A tryptophan sits midway along a strand of our target, the probable chemoreceptor glutamine deamidase CheD from Pseudomonas. Around it lie small hydrophobic side chains and a number of arginines and lysines.

Here is the target: MSSKCFLNPGGWYFGGGEGFVETLLGPCIAIVVWFPSARMGGICHFQLPGSRRVAEHARQLDGRYGYDAWVWLKQQARVQALRMEEAEVKLFGGARSLTGAASQRSTDIGRQNIVFVEQLLAEAGVKVVGRDLGGEGCRYLRFDLATGAVWVRRGGALTVRAKEGAGK

And here is our starting minibinder, 71 residues long: MTIDELLKKIAERLREKFGNDADIEITTPWYQLLNGGGIRQLINVYADKEDIEEIKKILEELGVEAEIIAQ

A model of the two together, with the target as the first chain:
């Protein structure tokens, strides 16, 4: 099994063929789009909602921001003559992230990202066919470019052996 | 039951059958998020080729879906 790439925050990929794209999410969000008939799709890893105004005028797209990442995915689909209404969209991430002391009004970046991405995609009118959002702990994703399957391994993964060590 | 507890339960059952001499490794499961929001759970068991059939029987008895990988 070959890996195409690993996405750091702000990373993205669009394509098909054999292989997979991996990423690790805490409070960040992955948007996965899959086009079944074309056997290709895309994935992004954004950190913060961002600003619509910034995405449209001032500079190149910045994948750390959700508005920008979504625009980029749409652009890649358009380059392939694919329409987003045909995509199967899956959302991942948004794990609880506590900023500041518990006595302050805590800012849950994961929660903010979830609220943002749900609204963004509802306004876009796309088919969100799966959600794995919120909760505690990290998500390690593997997006299979051959099938569109998205595999998840939750943080704190363990390996257990059947035999016991000496001195147990 | 947590994933940790499930993995340990599988390991204990395999240890009972194979003793401490078998090199069997059970890893944290992957799951696939399905259309409609369900999941498909997967557990990986790494074992020697000659042990695979017996391990399949044990996993079936436990009701555990796993991928068994020869090492």

The structures and outcomes we discuss are all computed, and none rests on a measured affinity.

That tryptophan is W151. Every target residue we meet is numbered 88 or higher, so lower numbers belong to the binder. At the start, the binder's first strand makes backbone hydrogen bonds to the target's V150, V152, L158 and V160, while W30, Q32 and L42 gather around W151. Each design makes one or more swaps in the best sequence so far, which we call the parent.

## Design 1: position 28

We begin with T28V, which is predicted to bind better. Like threonine, valine rests against the target's L158 and keeps the backbone hydrogen bond to it. A methyl in place of a hydroxyl probably suits that greasy neighbor while preserving a branched shape that strands like. The backbone of P29 also gains a hydrogen bond to the target's R153. This becomes the parent.

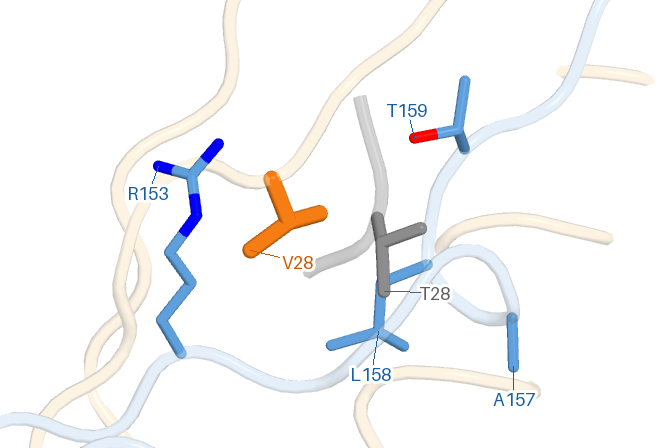
T28V beside the target's R153, L158 and T159, with the old side chain gray, the new one orange and target residues blue. These views use one predicted model apiece and draw its polar contacts as dashes; only those that persist from model to model count as bonds in the text.

## Design 2: along the first strand

I26W/W30V/Q32L/L33Y is strongly disfavored by the calculation. In the parent, W30 spreads across the target's Y140, R142 and W151 through R153, and L33 fits against F92. Valine may cover too little of the first patch, and tyrosine may crowd the second. Without a reliable model of the complex, we cannot separate the four swaps.

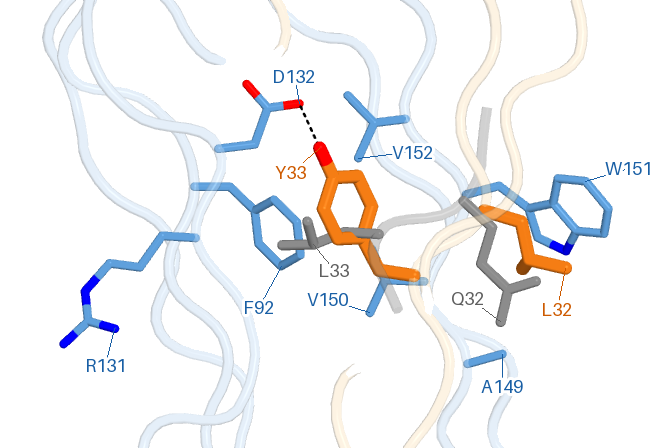
Q32L/L33Y near the target's F92, A149 and W151.

## Design 3: around the rim

I3L/A11V/N20D/L34Y is expected to be a much weaker binder. The parent's I3 leans on the target's L158, while A11, N20 and L34 only graze the surface. The variant cannot be placed with confidence, and those modest contacts do not explain the loss.

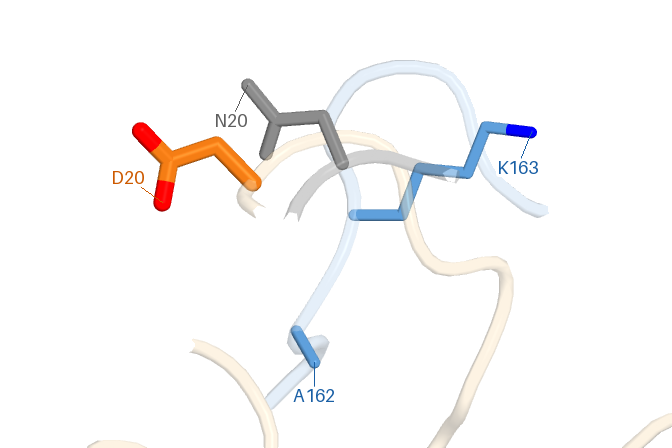
N20D, laid onto the parent's pose, near the target's A162 and K163.

## Design 4: positions 31 and 33

With Y31K/L33F, the design is predicted to bind far worse. The parent's Y31 hydrogen bonds to the target's D132 and lies against V152 and R154. Lysine could in principle pair with D132, but it gives up the ring and brings positive charge near R154. Phenylalanine may also be too bulky at 33. Both are guesses, since no dependable pose emerges.

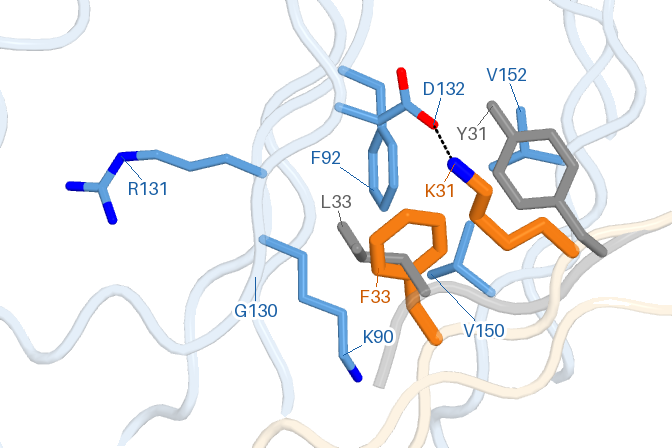
Y31K/L33F among the target's F92, D132 and V152.

## Design 5: two strands and a loop

The calculation favors P29N/Q32D/N35P/L42I. D32 keeps glutamine's contacts with the target's A149 and W151, and adds a salt bridge to K90 and a hydrogen bond to the backbone of V150. N29 and I42 do much the same jobs as their predecessors, and R40 now reaches W151.

There are costs: P35 gives up hydrogen bonds to the target's E88 and K90, and L33 loses its contact with F92 and its backbone pairing with V150. The new charge pair plausibly outweighs these, though it is never tested alone. All four swaps carry forward.

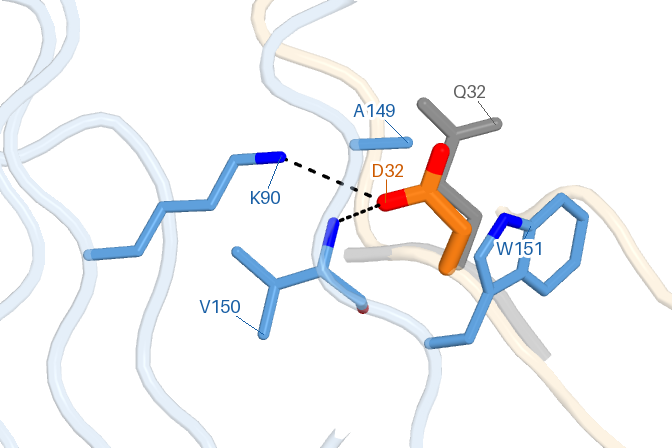
Q32D with the target's K90, A149, V150 and W151.

## Design 6: position 11

A11M is heavily disfavored. This alanine, in the first helix, just brushes the target's V160, and with methionine there the binder's placement becomes uncertain. Perhaps the helix needs a small residue here to sit properly.

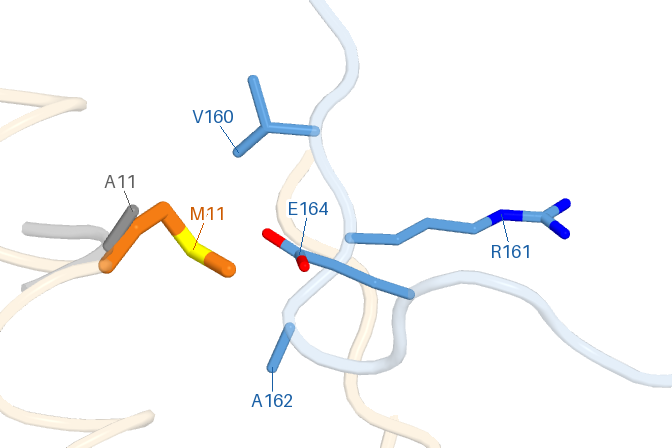
A11M near the target's V160, R161 and A162.

## Design 7: position 34

L34V is predicted to bind much worse. The parent's leucine, at the end of the first strand, hardly meets the target's V129, yet the variant has no trustworthy pose. The contacts offer no explanation; leucine may support the binder's own fold.

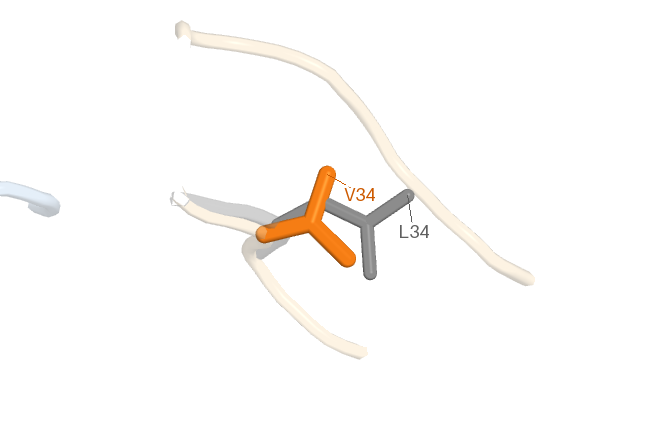
L34V, with no target residue close enough to draw.

## Design 8: both strands

We expect a far weaker binder from I26L/Y31W/R40K/I42D. In the parent, R40 and I42 both lie against the target's W151, and aspartate would put a charge where I42 offers hydrocarbon. Tryptophan at 31 also lacks the hydroxyl that tyrosine can offer D132. Either could hurt, but the modelled complex is too uncertain to say.

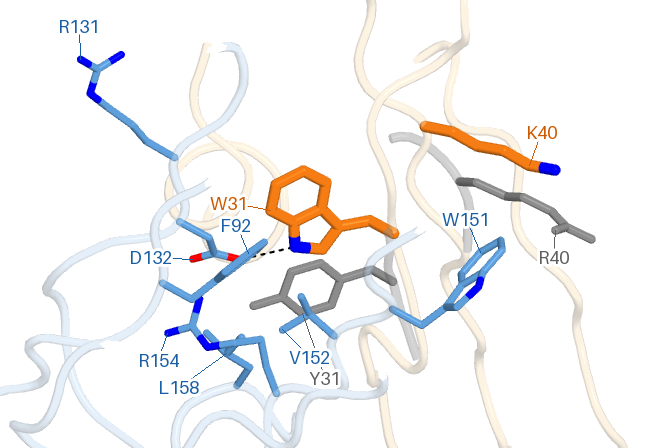
Y31W/R40K around the target's D132, W151 and R154.

## Design 9: positions 29 and 32

N29P/D32E is strongly disfavored by the calculation. E32 still touches the target's A149 and W151, but the salt bridge to K90 and the hydrogen bond to V150 disappear, suggesting that length matters as well as charge. Position 29 also loses its backbone bond to R153. Earlier parents tolerate proline there, so glutamate is the likelier cause, though unproven.

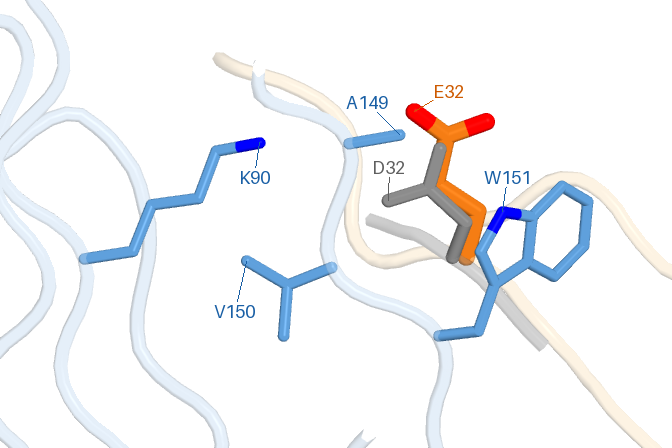
D32E beside the target's K90, V150 and W151.

## Design 10: positions 13 and 23

R13K/D23E is expected to be a stronger binder. In this parent the loop residue D23 has no lasting partner, whereas the longer glutamate forms a salt bridge with the target's K163. Position 13 stays clear of the target, and I10 settles against V160. The added contacts may account for the gain, and we keep both swaps.

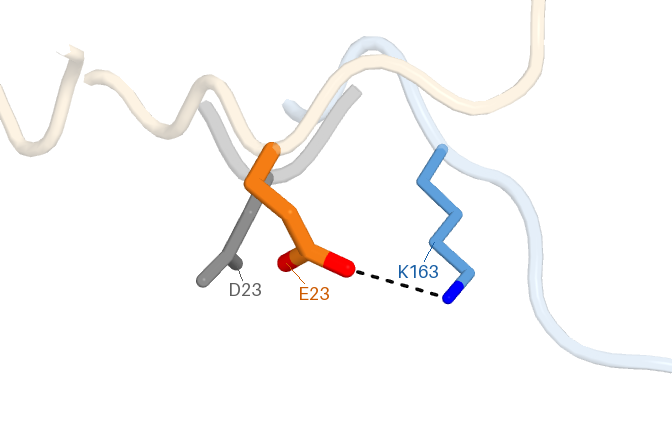
D23E and the target's K163.

## Design 11: positions 22 and 31

A22T/Y31V is predicted to bind far worse, with no convincing placement. A22 only skims the target, while Y31 touches D132, V152, R154 and L158. Valine could hardly span that patch, so we suspect the missing ring.

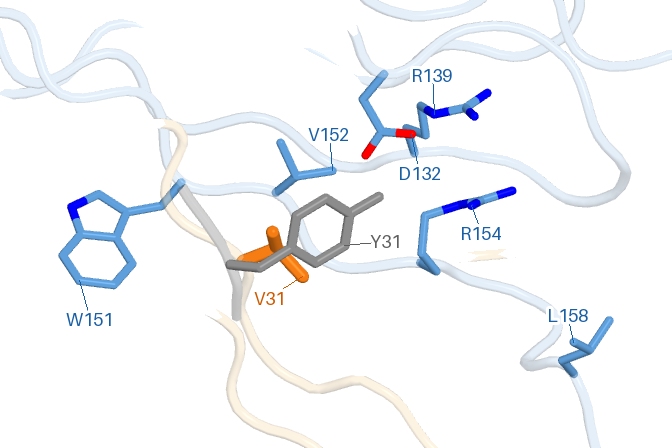
Y31V among the target's D132, V152, R154 and L158.

## Design 12: position 4

D4E is favored by the calculation. From the first helix, aspartate makes only glancing contact with the target's R154 and L158. Glutamate forms a salt bridge with R154, apparently because one extra methylene supplies the reach. This is our new parent.

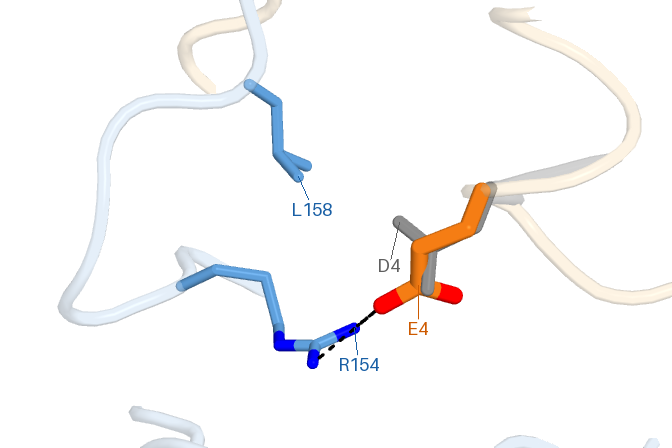
D4E beside the target's R154 and L158.

## Design 13: positions 10 and 23

I10T/E23H is expected to be a much weaker binder. Threonine offers less hydrophobic surface to the target's V160, and histidine lacks the negative charge that pairs with K163. The pose is unresolved, and either swap could contribute.

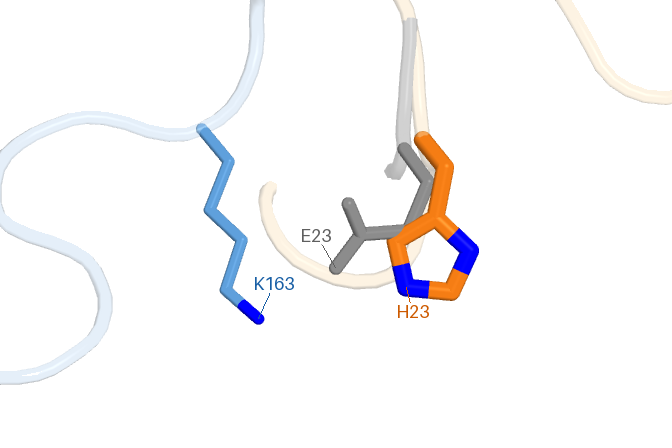
E23H, laid onto the parent's pose, near the target's K163.

## Design 14: positions 11 and 42

The calculation strongly disfavors A11R/I42S. Arginine makes fuller contact with the target's V160 than alanine does, but I10 loses its hold on that valine. Serine at 42 no longer reaches W151. Crowding at the helix and lost packing on the tryptophan are both reasonable readings.

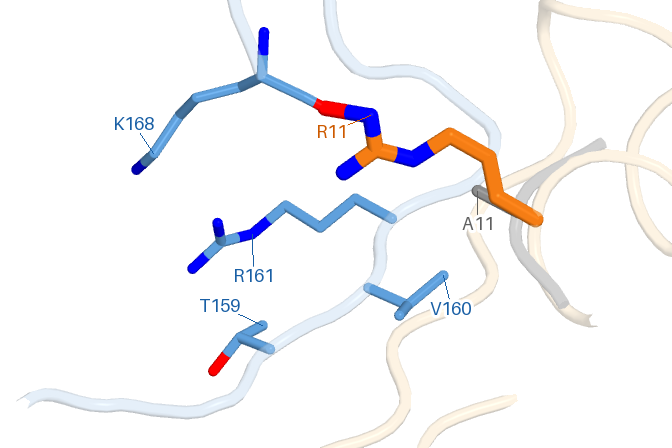
A11R near the target's T159, V160 and R161.

## Design 15: positions 14 and 26

L14V/I26M is predicted to bind worse. M26 retains the backbone hydrogen bond to the target's V160, but position 14 loses its faint contact there, and A11 takes over from I10 against that valine. The rearranged hydrophobic cluster may simply fit less well.

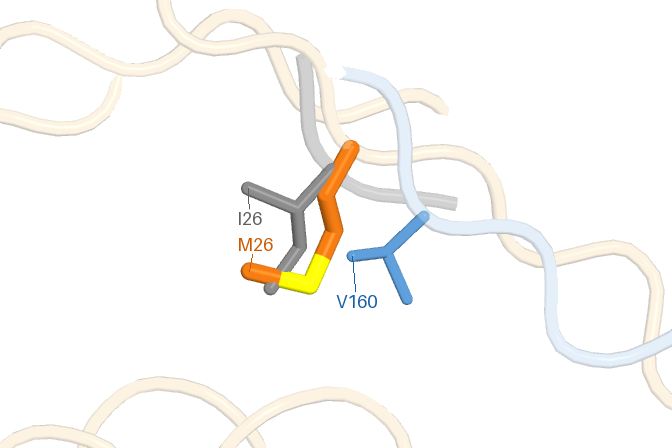
I26M next to the target's V160.

## Design 16: helix, loop and strand

R15E/E23D/W30Y/L34V is heavily disfavored and yields no reliable pose. The parent's R15 hydrogen bonds to the target's backbone and pairs with E164, which glutamate would tend to repel. Tyrosine also shrinks the broad ring at 30. But remember that L34V alone causes a large predicted loss, so we learn little about the others.

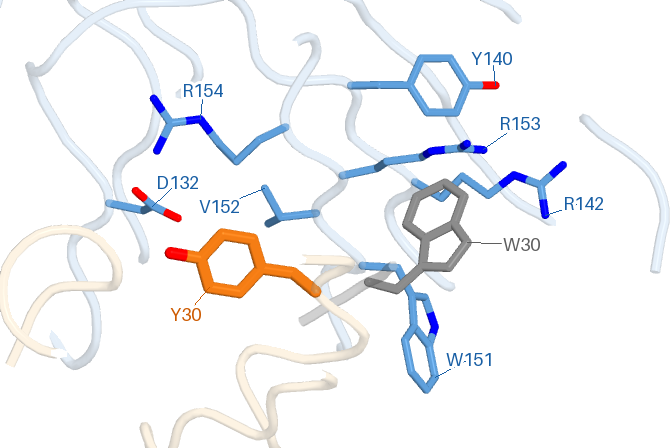
W30Y among the target's Y140, R142, W151 and R153.

## Design 17: positions 23, 36 and 41

E23D/G36D/Q41A is predicted to bind better. Back as aspartate, residue 23 touches the target's K163 without the salt bridge, so that bridge appears dispensable. Positions 36 and 41 have no persistent target contact before or after. The contacts leave this gain unexplained, and all three swaps enter the parent.

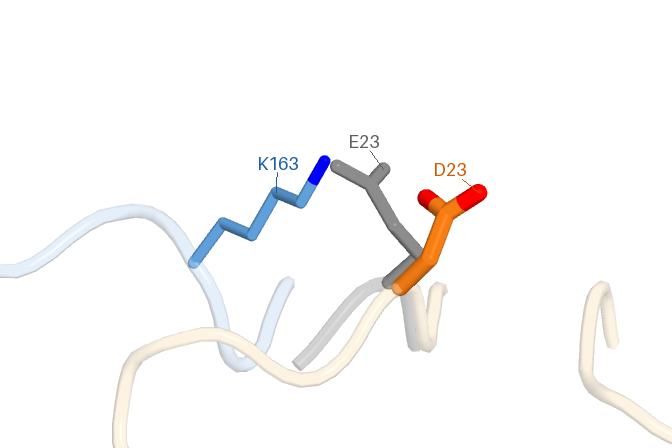
E23D beside the target's K163.

## Design 18: position 27

T27S is expected to bind about as well as the parent. Both residues hydrogen bond from the first strand to the target's T159, so threonine's methyl seems to add little. The parent keeps threonine.

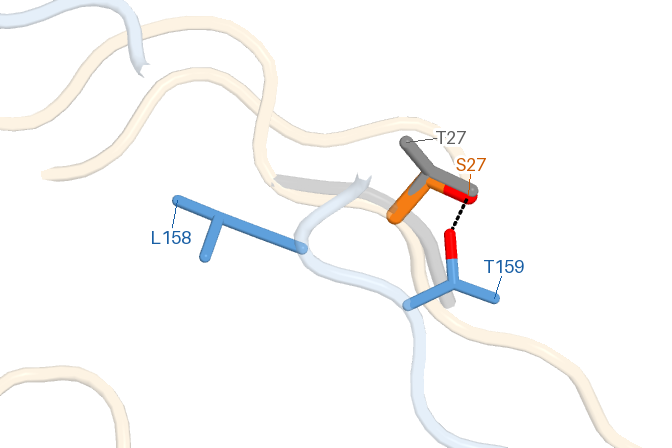
T27S with the target's L158 and T159.

## Design 19: positions 23, 24 and 29

The calculation is essentially indifferent to D23Q/I24D/N29E. Position 23 leaves the target's K163, and position 24 loses its backbone pairing with A162. Meanwhile, position 29 trades a backbone hydrogen bond to R153 for a salt bridge with it. Gains and losses may cancel, and the parent stays.

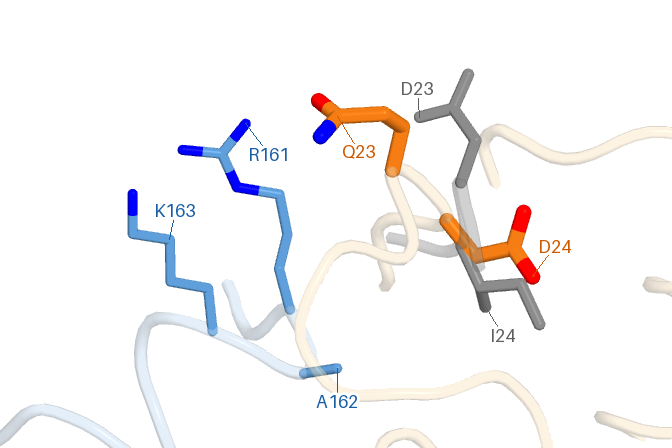
D23Q/I24D near the target's R161, A162 and K163.

## What CheD wants from a binder

Our best overall is design 17, which is predicted to bind far better than the start and has a confidently modelled interface. It carries D4E/R13K/T28V/P29N/Q32D/N35P/G36D/Q41A/L42I.

Here is its sequence: MTIEELLKKIAEKLREKFGNDADIEITVNWYDLLPDGGIRAIINVYADKEDIEEIKKILEELGVEAEIIAQ

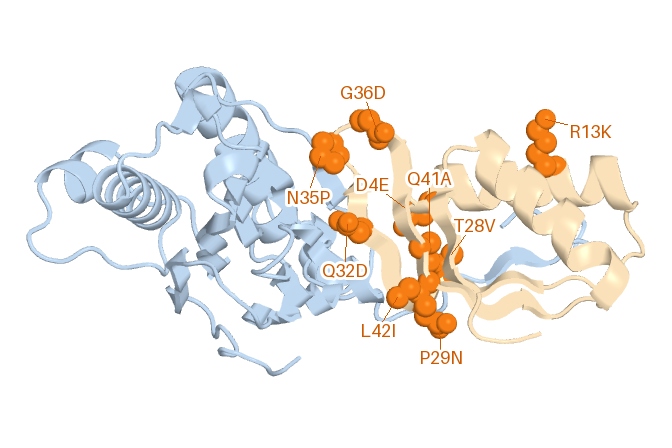
The whole final complex, with the target pale blue, the binder pale orange and side chains that differ from the start as orange spheres.

The predictions favor an extended segment that pairs with the target's backbone at V152, L158, V160 and A162. Along it, they favor valine at 28 against L158, tryptophan at 30 over Y140, R142 and W151, and tyrosine at 31 against D132 and R154. Every design that replaces either aromatic fares much worse, although always alongside other swaps.

Around this core, they favor hydrophobic contact from I10 and I26 to the target's V160 and from I42 to W151, with R15 bonding to the backbone around A162. Acids appear to help when their length fits: glutamate at 4 for the target's R154, and probably aspartate at 32 for K90. Positions 23 and 27 look more forgiving.

The predictions argue against enlarging A11, putting a small polar residue at 42, or replacing L34. Notice that A11 and L34 scarcely touch the target, so a residue with little contact is not necessarily free to change.